# Nanobody interface with a bacterial DUF503 protein

The target is a bacterial protein containing a DUF503 domain, and the sequence used may cover only that domain. The binder is a nanobody (VHH).

Target sequence: MIIGLRTVELFIPHAQSLKEKRQVLRRIKDRVKSKLNVSYSEIDHQDKWQRSCLGFVTIANRRVDIDRRLDSIIRIIEADDRVVVVEMEQEYL

Starting nanobody: EVQLVESGGGLVQAGGSLRLSCVASGIIDGLDNMAWYRQPPGNERDWVATIFRDLLFYADSVKGRFTVSRDNAKNTLYLQMNSLEPEDTATYYCWDGDRNIWGQGTLVTVSS

A model of the two together, with the target as the first chain:
Amino acid sequence: MIIGLRTVELFIPHAQSLKEKRQVLRRIKDRVKSKLNVSYSEIDHQDKWQRSCLGFVTIANRRVDIDRRLDSIIRIIEADDRVVVVEMEQEYL
Amino acid sequence: EVQLVESGGGLVQAGGSLRLSCVASGIIDGLDNMAWYRQPPGNERDWVATIFRDLLFYADSVKGRFTVSRDNAKNTLYLQMNSLEPEDTATYYCWDGDRNIWGQGTLVTVSS
């Protein structure tokens, strides 16, 4: 049993309120949730209009399955032209 | 606490150039996300340009004419405005996007 954690730091250059940021994050959340079985939360920058750090966690028996799943999340995020991926890390627990 | 003070505004003829400065003062622990906005007389505040770390973003209406830059040693944000047009007339504001702090503004008037 392996737990995969992906953290993704985002910049949202055109958000002008927390409401606008939450709309962008909700769109990302809904797309990920509809395609993948992962748990997700905003883990930093909750009070900032144009920044967010998202954490995604999933469980599998093999690292290759974790990697495929977490890489699919990154492709979904990068397809959204309202966000910029600034930094990302991956850990196995 | 961070405070922002803009300067460099004034009256300029169409086609001219002007450089605005925004000096940040106080306890500064990084100026990663800084922007210029402008408010034309009687209108809403419009986004102009952003510098986030090494990334630069511009509104379509100013792209190719305006350049945003930063001097970290002086904690100063700049806006170089070239090929100015009468519709660029506005009060220009500096914004710190991480702290949500605004400067007082500096007026730019572009005459025909």

The target site combines strand residues Glu9, Leu10, Phe11, Arg51, Ser52, Val84, Val86 and Glu87 with loop residues Pro13, His14, His45 and Asp47 to Gln50. Numbering is sequential along each chain, without an antibody scheme.

All structures and binding changes here are computational predictions, not experimental observations. Each design applies replacements to the parent sequence, the best nanobody so far, and is compared with it.

## Around target residues Lys48 to Arg51

The first design is p.Trp95Arg, which replaces a CDR3 tryptophan lying against target Trp49 and Gln50. It underperforms in silico. Arginine still touches Trp49 and hydrogen-bonds to Gln50, but its slender chain probably covers this loop less well than the broad indole ring.

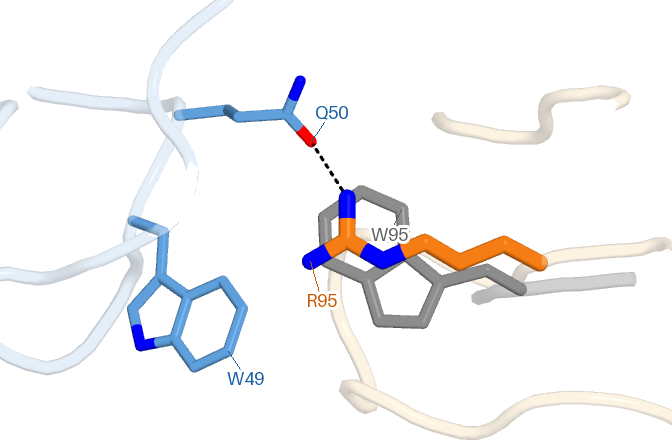
Close-up of p.Trp95Arg near target Trp49 and Gln50, with the old side chain gray, the new one orange and target residues blue. Only one of the repeated predictions is pictured each time, with dashes for its possible hydrogen bonds; the description keeps to bonds found in a majority of the models.

In p.Phe52Tyr/p.Trp95Arg/p.Asn100His, the same replacement joins two others. Binder Phe52 in CDR2 rests on target Phe11, Arg51 and Val86, and binder Asn100 in CDR3 on target Trp49. The design ranks far worse, with no reliable binding orientation. Arg95 may contribute, but the individual effects cannot be separated.

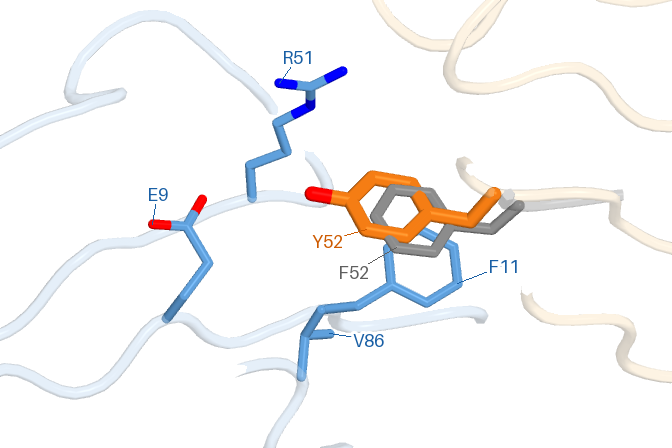
Position 52 with p.Phe52Tyr, beside target Glu9, Phe11, Arg51 and Val86.

Binder Asp98, in CDR3, touches target Lys48 and forms a salt bridge with target Arg51. Replacing it through p.Asp98Gly is predicted to impair binding severely. The complex becomes uncertain, plausibly because nothing at this position now answers the two positive charges.

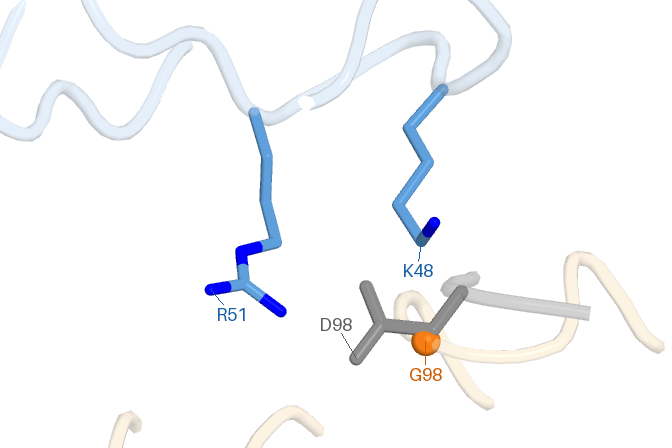
The p.Asp98Gly replacement near target Lys48 and Arg51.

## The surface around target Phe11

The replacement p.Phe57Leu alters a CDR2 ring that contacts target Phe11, Pro13 and Val84. This design ranks better and becomes the parent sequence. Leucine keeps only the Pro13 contact, so added packing does not explain the gain; the smaller side chain may be easier to accommodate.

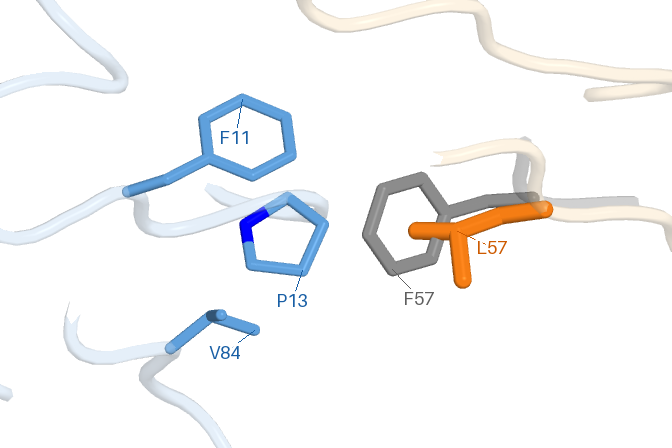
Target Phe11, Pro13 and Val84 around p.Phe57Leu.

Next comes p.Phe52Tyr/p.Gly97Leu/p.Asn100His. Binder Phe52 and Asn100 have the contacts described above, while Gly97 in CDR3 has no steady partner. The combination outperforms the parent sequence in silico, and all three replacements carry forward.

Binder Tyr52 retains the ring's packing, extends it to target Glu9, and hydrogen-bonds to Glu9 and Arg51. Binder Leu97 reaches target Phe11, and His100 stays on target Trp49. The nanobody also shifts: its framework Tyr37 bonds to the target Pro13 backbone, and its Trp47 settles on Phe11 and Pro13. In CDR1, Asp32 loses a salt bridge to target Arg51, and Asn33 leaves target Phe11 and Gln50. Fuller burial of Phe11 and the new hydrogen bonds may both help, but no single replacement can be credited.

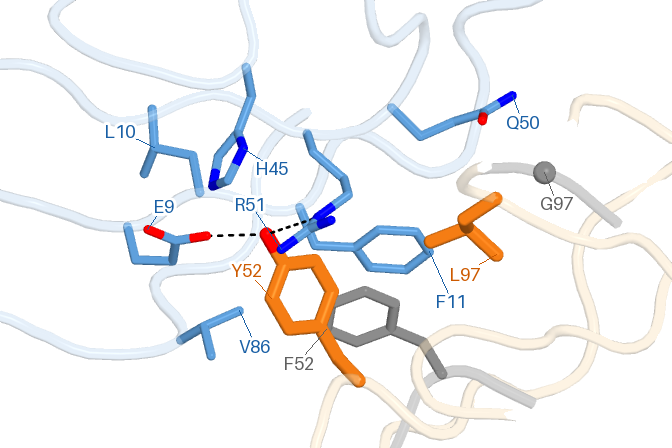
The p.Phe52Tyr and p.Gly97Leu replacements, with target residues including Glu9, Phe11, Arg51 and Val86.

## CDR1 and CDR3

Binder Asp32 now has no stable target contact. The design p.Asp32Tyr is a much poorer predicted binder and yields no dependable complex. Direct contacts do not explain this, although loop shape or the lost negative charge could matter.

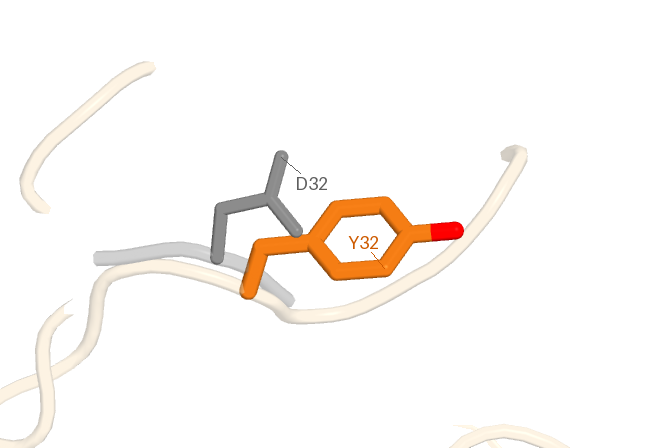
The p.Asp32Tyr variant overlaid on the parent pose, with no target residue close enough to draw.

With p.Asp98Ser, a small polar residue replaces the aspartate, which now makes a backbone hydrogen bond to target Lys48 alongside its Arg51 salt bridge. The design ranks far worse and cannot be placed confidently. A hydroxyl apparently cannot substitute for the carboxylate.

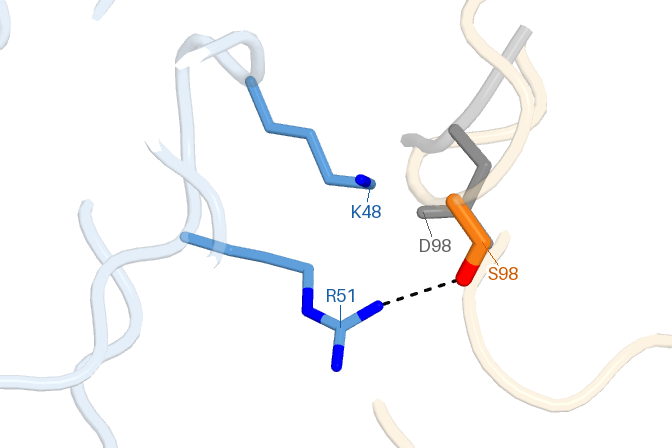
Target Lys48 and Arg51 beside p.Asp98Ser.

The replacement p.Leu97Val shortens the binder side chain resting on target Phe11. It underperforms by a wide margin in silico. Valine touches target Gln50 instead, and the nanobody moves. Binder Asp32 and Asn33 regain their polar contacts, Trp47 leaves target Phe11 and Pro13, and Tyr37 trades the Pro13 backbone for target Gln16. Leucine's reach therefore seems to support the parent orientation.

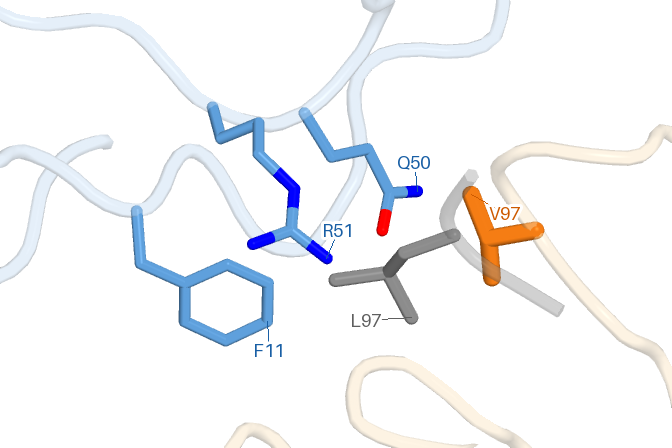
Close-up of p.Leu97Val with target Phe11, Gln50 and Arg51.

## The strand face and its neighbors

The design p.Tyr52Val removes the binder ring that spans target Glu9, Phe11, Arg51 and Val86 and bonds to the charged pair. It is predicted to impair binding. Valine reaches only Val86, and new packing between binder Asp98 and target Lys48 apparently does not compensate.

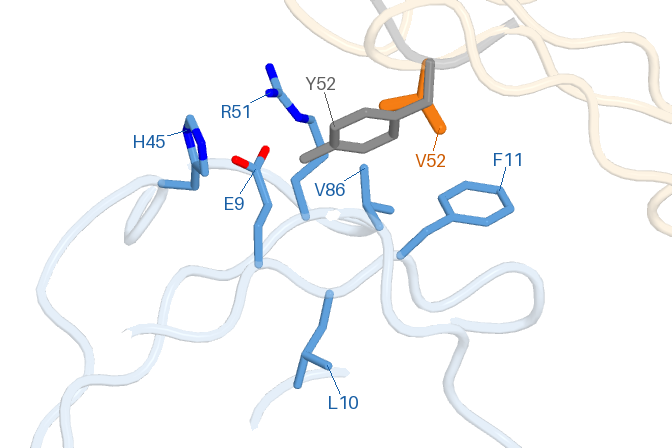
The p.Tyr52Val replacement among target residues including Glu9, Phe11, Arg51 and Val86.

In p.Tyr52Ala/p.Leu57Phe/p.Trp95Tyr, that tyrosine changes along with binder Leu57, now on target Phe11 and Val84, and binder Trp95, which covers target Trp49 and Gln50 and bonds to the latter. The result ranks far worse, without a trustworthy pose. Disturbing several packing sites at once may be too much, though each one's share is unknown.

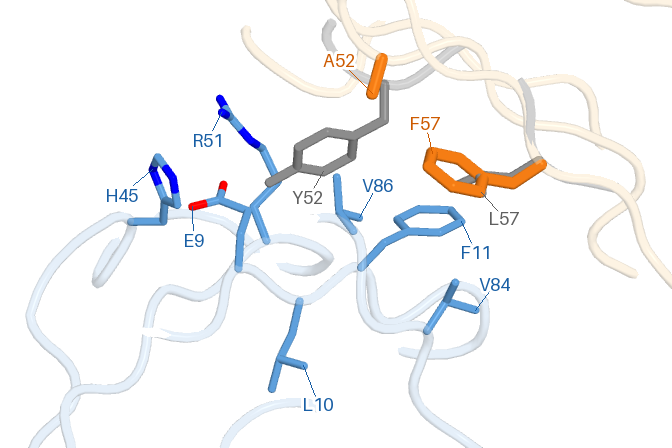
The p.Tyr52Ala and p.Leu57Phe replacements overlaid on the parent pose, near target Glu9, Phe11, Arg51, Val84 and Val86.

The replacement p.Asp98Arg reverses the binder charge facing target Lys48 and Arg51. Predicted binding is greatly impaired, and no clear orientation emerges. The salt bridge is forfeited, as with glycine and serine, and repulsion probably adds to the cost.

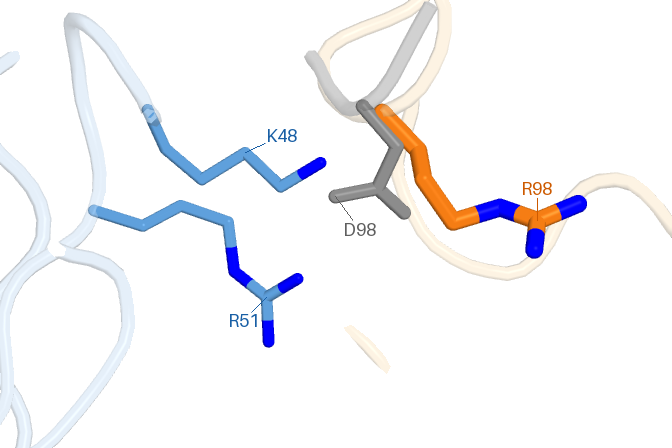
An overlay of p.Asp98Arg on the parent pose, showing target Lys48 and Arg51.

Taken alone, p.Leu57Phe restores the original ring where leucine touches target Phe11 and Val84. This is a much poorer predicted binder. The ring contacts Val84 and Val86 rather than Phe11, and binder Tyr52 also loses Phe11, suggesting that extra bulk disrupts neighboring packing.

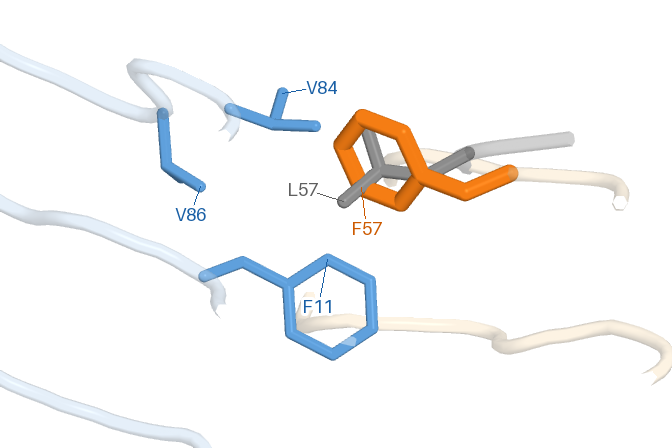
Target Phe11, Val84 and Val86 around p.Leu57Phe.

The design p.Leu97Ile exchanges the leucine on target Phe11 for its isomer. It ranks worse, even though isoleucine touches both Phe11 and Arg51 and binder Arg53 gains packing against target Glu9. These contacts offer no explanation. Isoleucine, like valine, branches close to the backbone, which may fit poorly here.

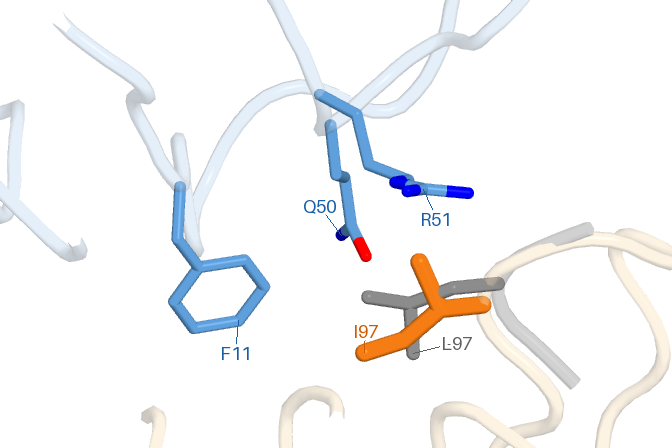
The p.Leu97Ile replacement beside target Phe11, Gln50 and Arg51.

## Target Val86 and the charged contacts

Binder Leu55, in CDR2, leans on target Val86. The replacement p.Leu55Lys is predicted to improve binding and joins the parent sequence. Lysine keeps the same contact. Its charge may suit nearby target Glu87, but no salt bridge appears, so the reason remains uncertain.

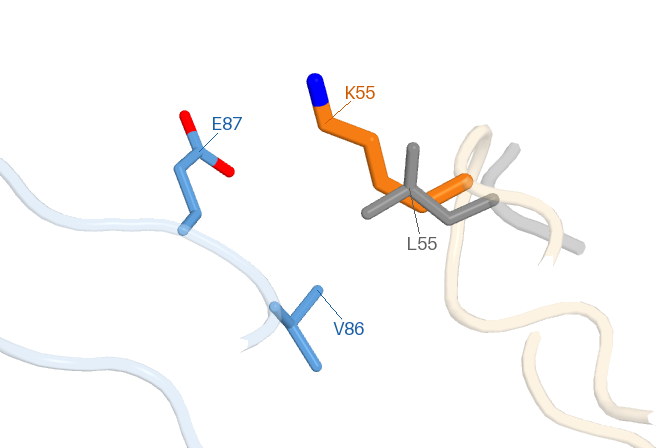
Close-up of p.Leu55Lys with target Val86 and Glu87.

The design p.Lys55Ile/p.Asp98Tyr/p.His100Glu changes that lysine, the aspartate paired with target Arg51, and a histidine that touches target Lys48 and Trp49 and bonds to the Trp49 backbone. It underperforms heavily in silico. Binder Ile55 touches target Val86 and Glu87, Tyr98 packs against target Lys48 and keeps the backbone bond, and Glu100 retains only the Trp49 interactions. Target Arg51 loses both the salt bridge and a contact with binder Leu97. The missing bridge is a likely factor, though not isolated here.

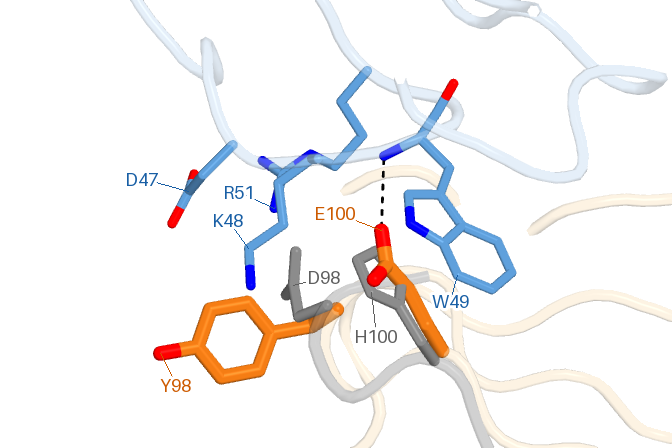
The p.His100Glu and p.Asp98Tyr replacements near target Asp47, Lys48, Trp49 and Arg51.

In p.Asn33Gly/p.Leu97His/p.His100Glu, the outgoing binder residues are an asparagine grazing target Arg51, the leucine on target Phe11 and Arg51, and the histidine on target Lys48 and Trp49. The design ranks far worse and has no well-defined placement. Polar histidine may cover Phe11 poorly, but the other replacements could also be responsible.

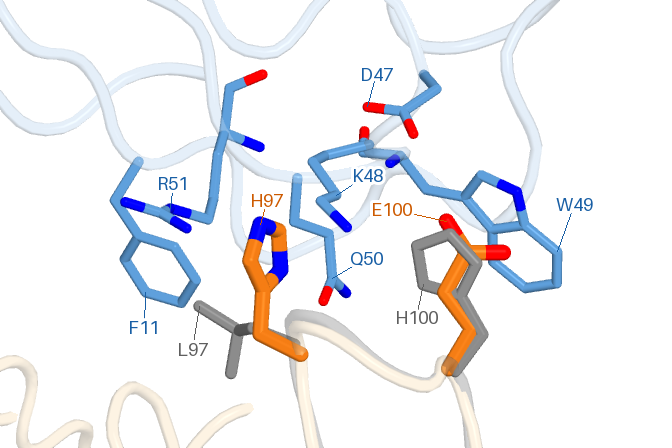
The p.Leu97His and p.His100Glu replacements overlaid on the parent pose, with target Phe11, Lys48, Trp49 and Arg51 among the residues drawn.

The design p.Arg53Leu/p.Leu97Gly/p.Asp98Glu replaces binder Leu97 and Asp98, with their contacts around target Phe11 and Arg51, and CDR2 Arg53, which salt-bridges target Glu9 while lying near the like-charged Arg51. It is a far poorer predicted binder, with an unresolved pose. Losing the Glu9 pairing and leucine packing could account for this, so whether glutamate can serve at position 98 remains open.

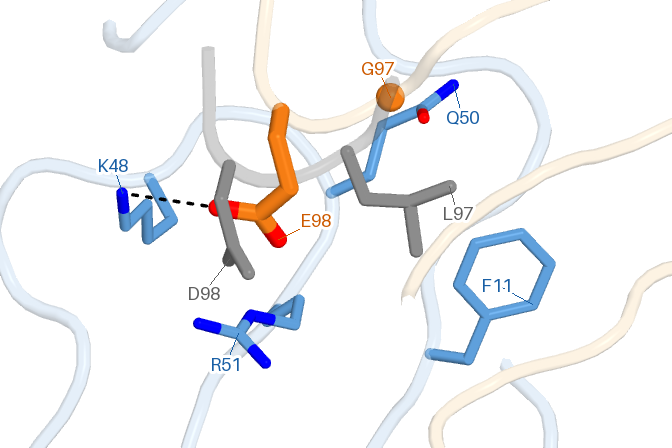
Target Phe11, Lys48, Gln50 and Arg51 around p.Asp98Glu and p.Leu97Gly.

## The resulting interface

The best design overall is p.Phe52Tyr/p.Leu55Lys/p.Phe57Leu/p.Gly97Leu/p.Asn100His. It ranks far better than the starting nanobody, and its interface is predicted with confidence.

Final nanobody: EVQLVESGGGLVQAGGSLRLSCVASGIIDGLDNMAWYRQPPGNERDWVATIYRDKLLYADSVKGRFTVSRDNAKNTLYLQMNSLEPEDTATYYCWDLDRHIWGQGTLVTVSS

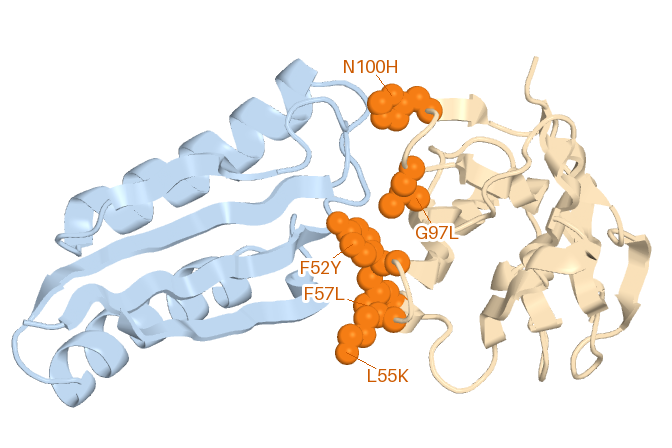
The whole final complex, with the target pale blue, the binder pale orange and side chains that differ from the start as orange spheres.

The predictions favor a closely fitted cover over target Phe11, formed by binder Trp47, Thr50, Tyr52, Leu57 and Leu97. Position 52 suits a ring that can also hydrogen-bond to target Glu9 and Arg51, while positions 57 and 97 prefer leucine among the residues tried.

Around this patch, the modelled interface pairs binder Asp98 with target Arg51 and binder Arg53 with target Glu9. Binder Trp95 and His100 cover the target's Trp49 loop, framework Tyr37 bonds to target Pro13 and Gln50, and framework Asp46 bonds to target His14. Lysine is favored over leucine at binder position 55, beside target Val86.

On the binder, the predictions argue against removing or reversing the charge at 98, phenylalanine at 57, valine or isoleucine at 97, a small side chain at 52, arginine at 95 and tyrosine at 32.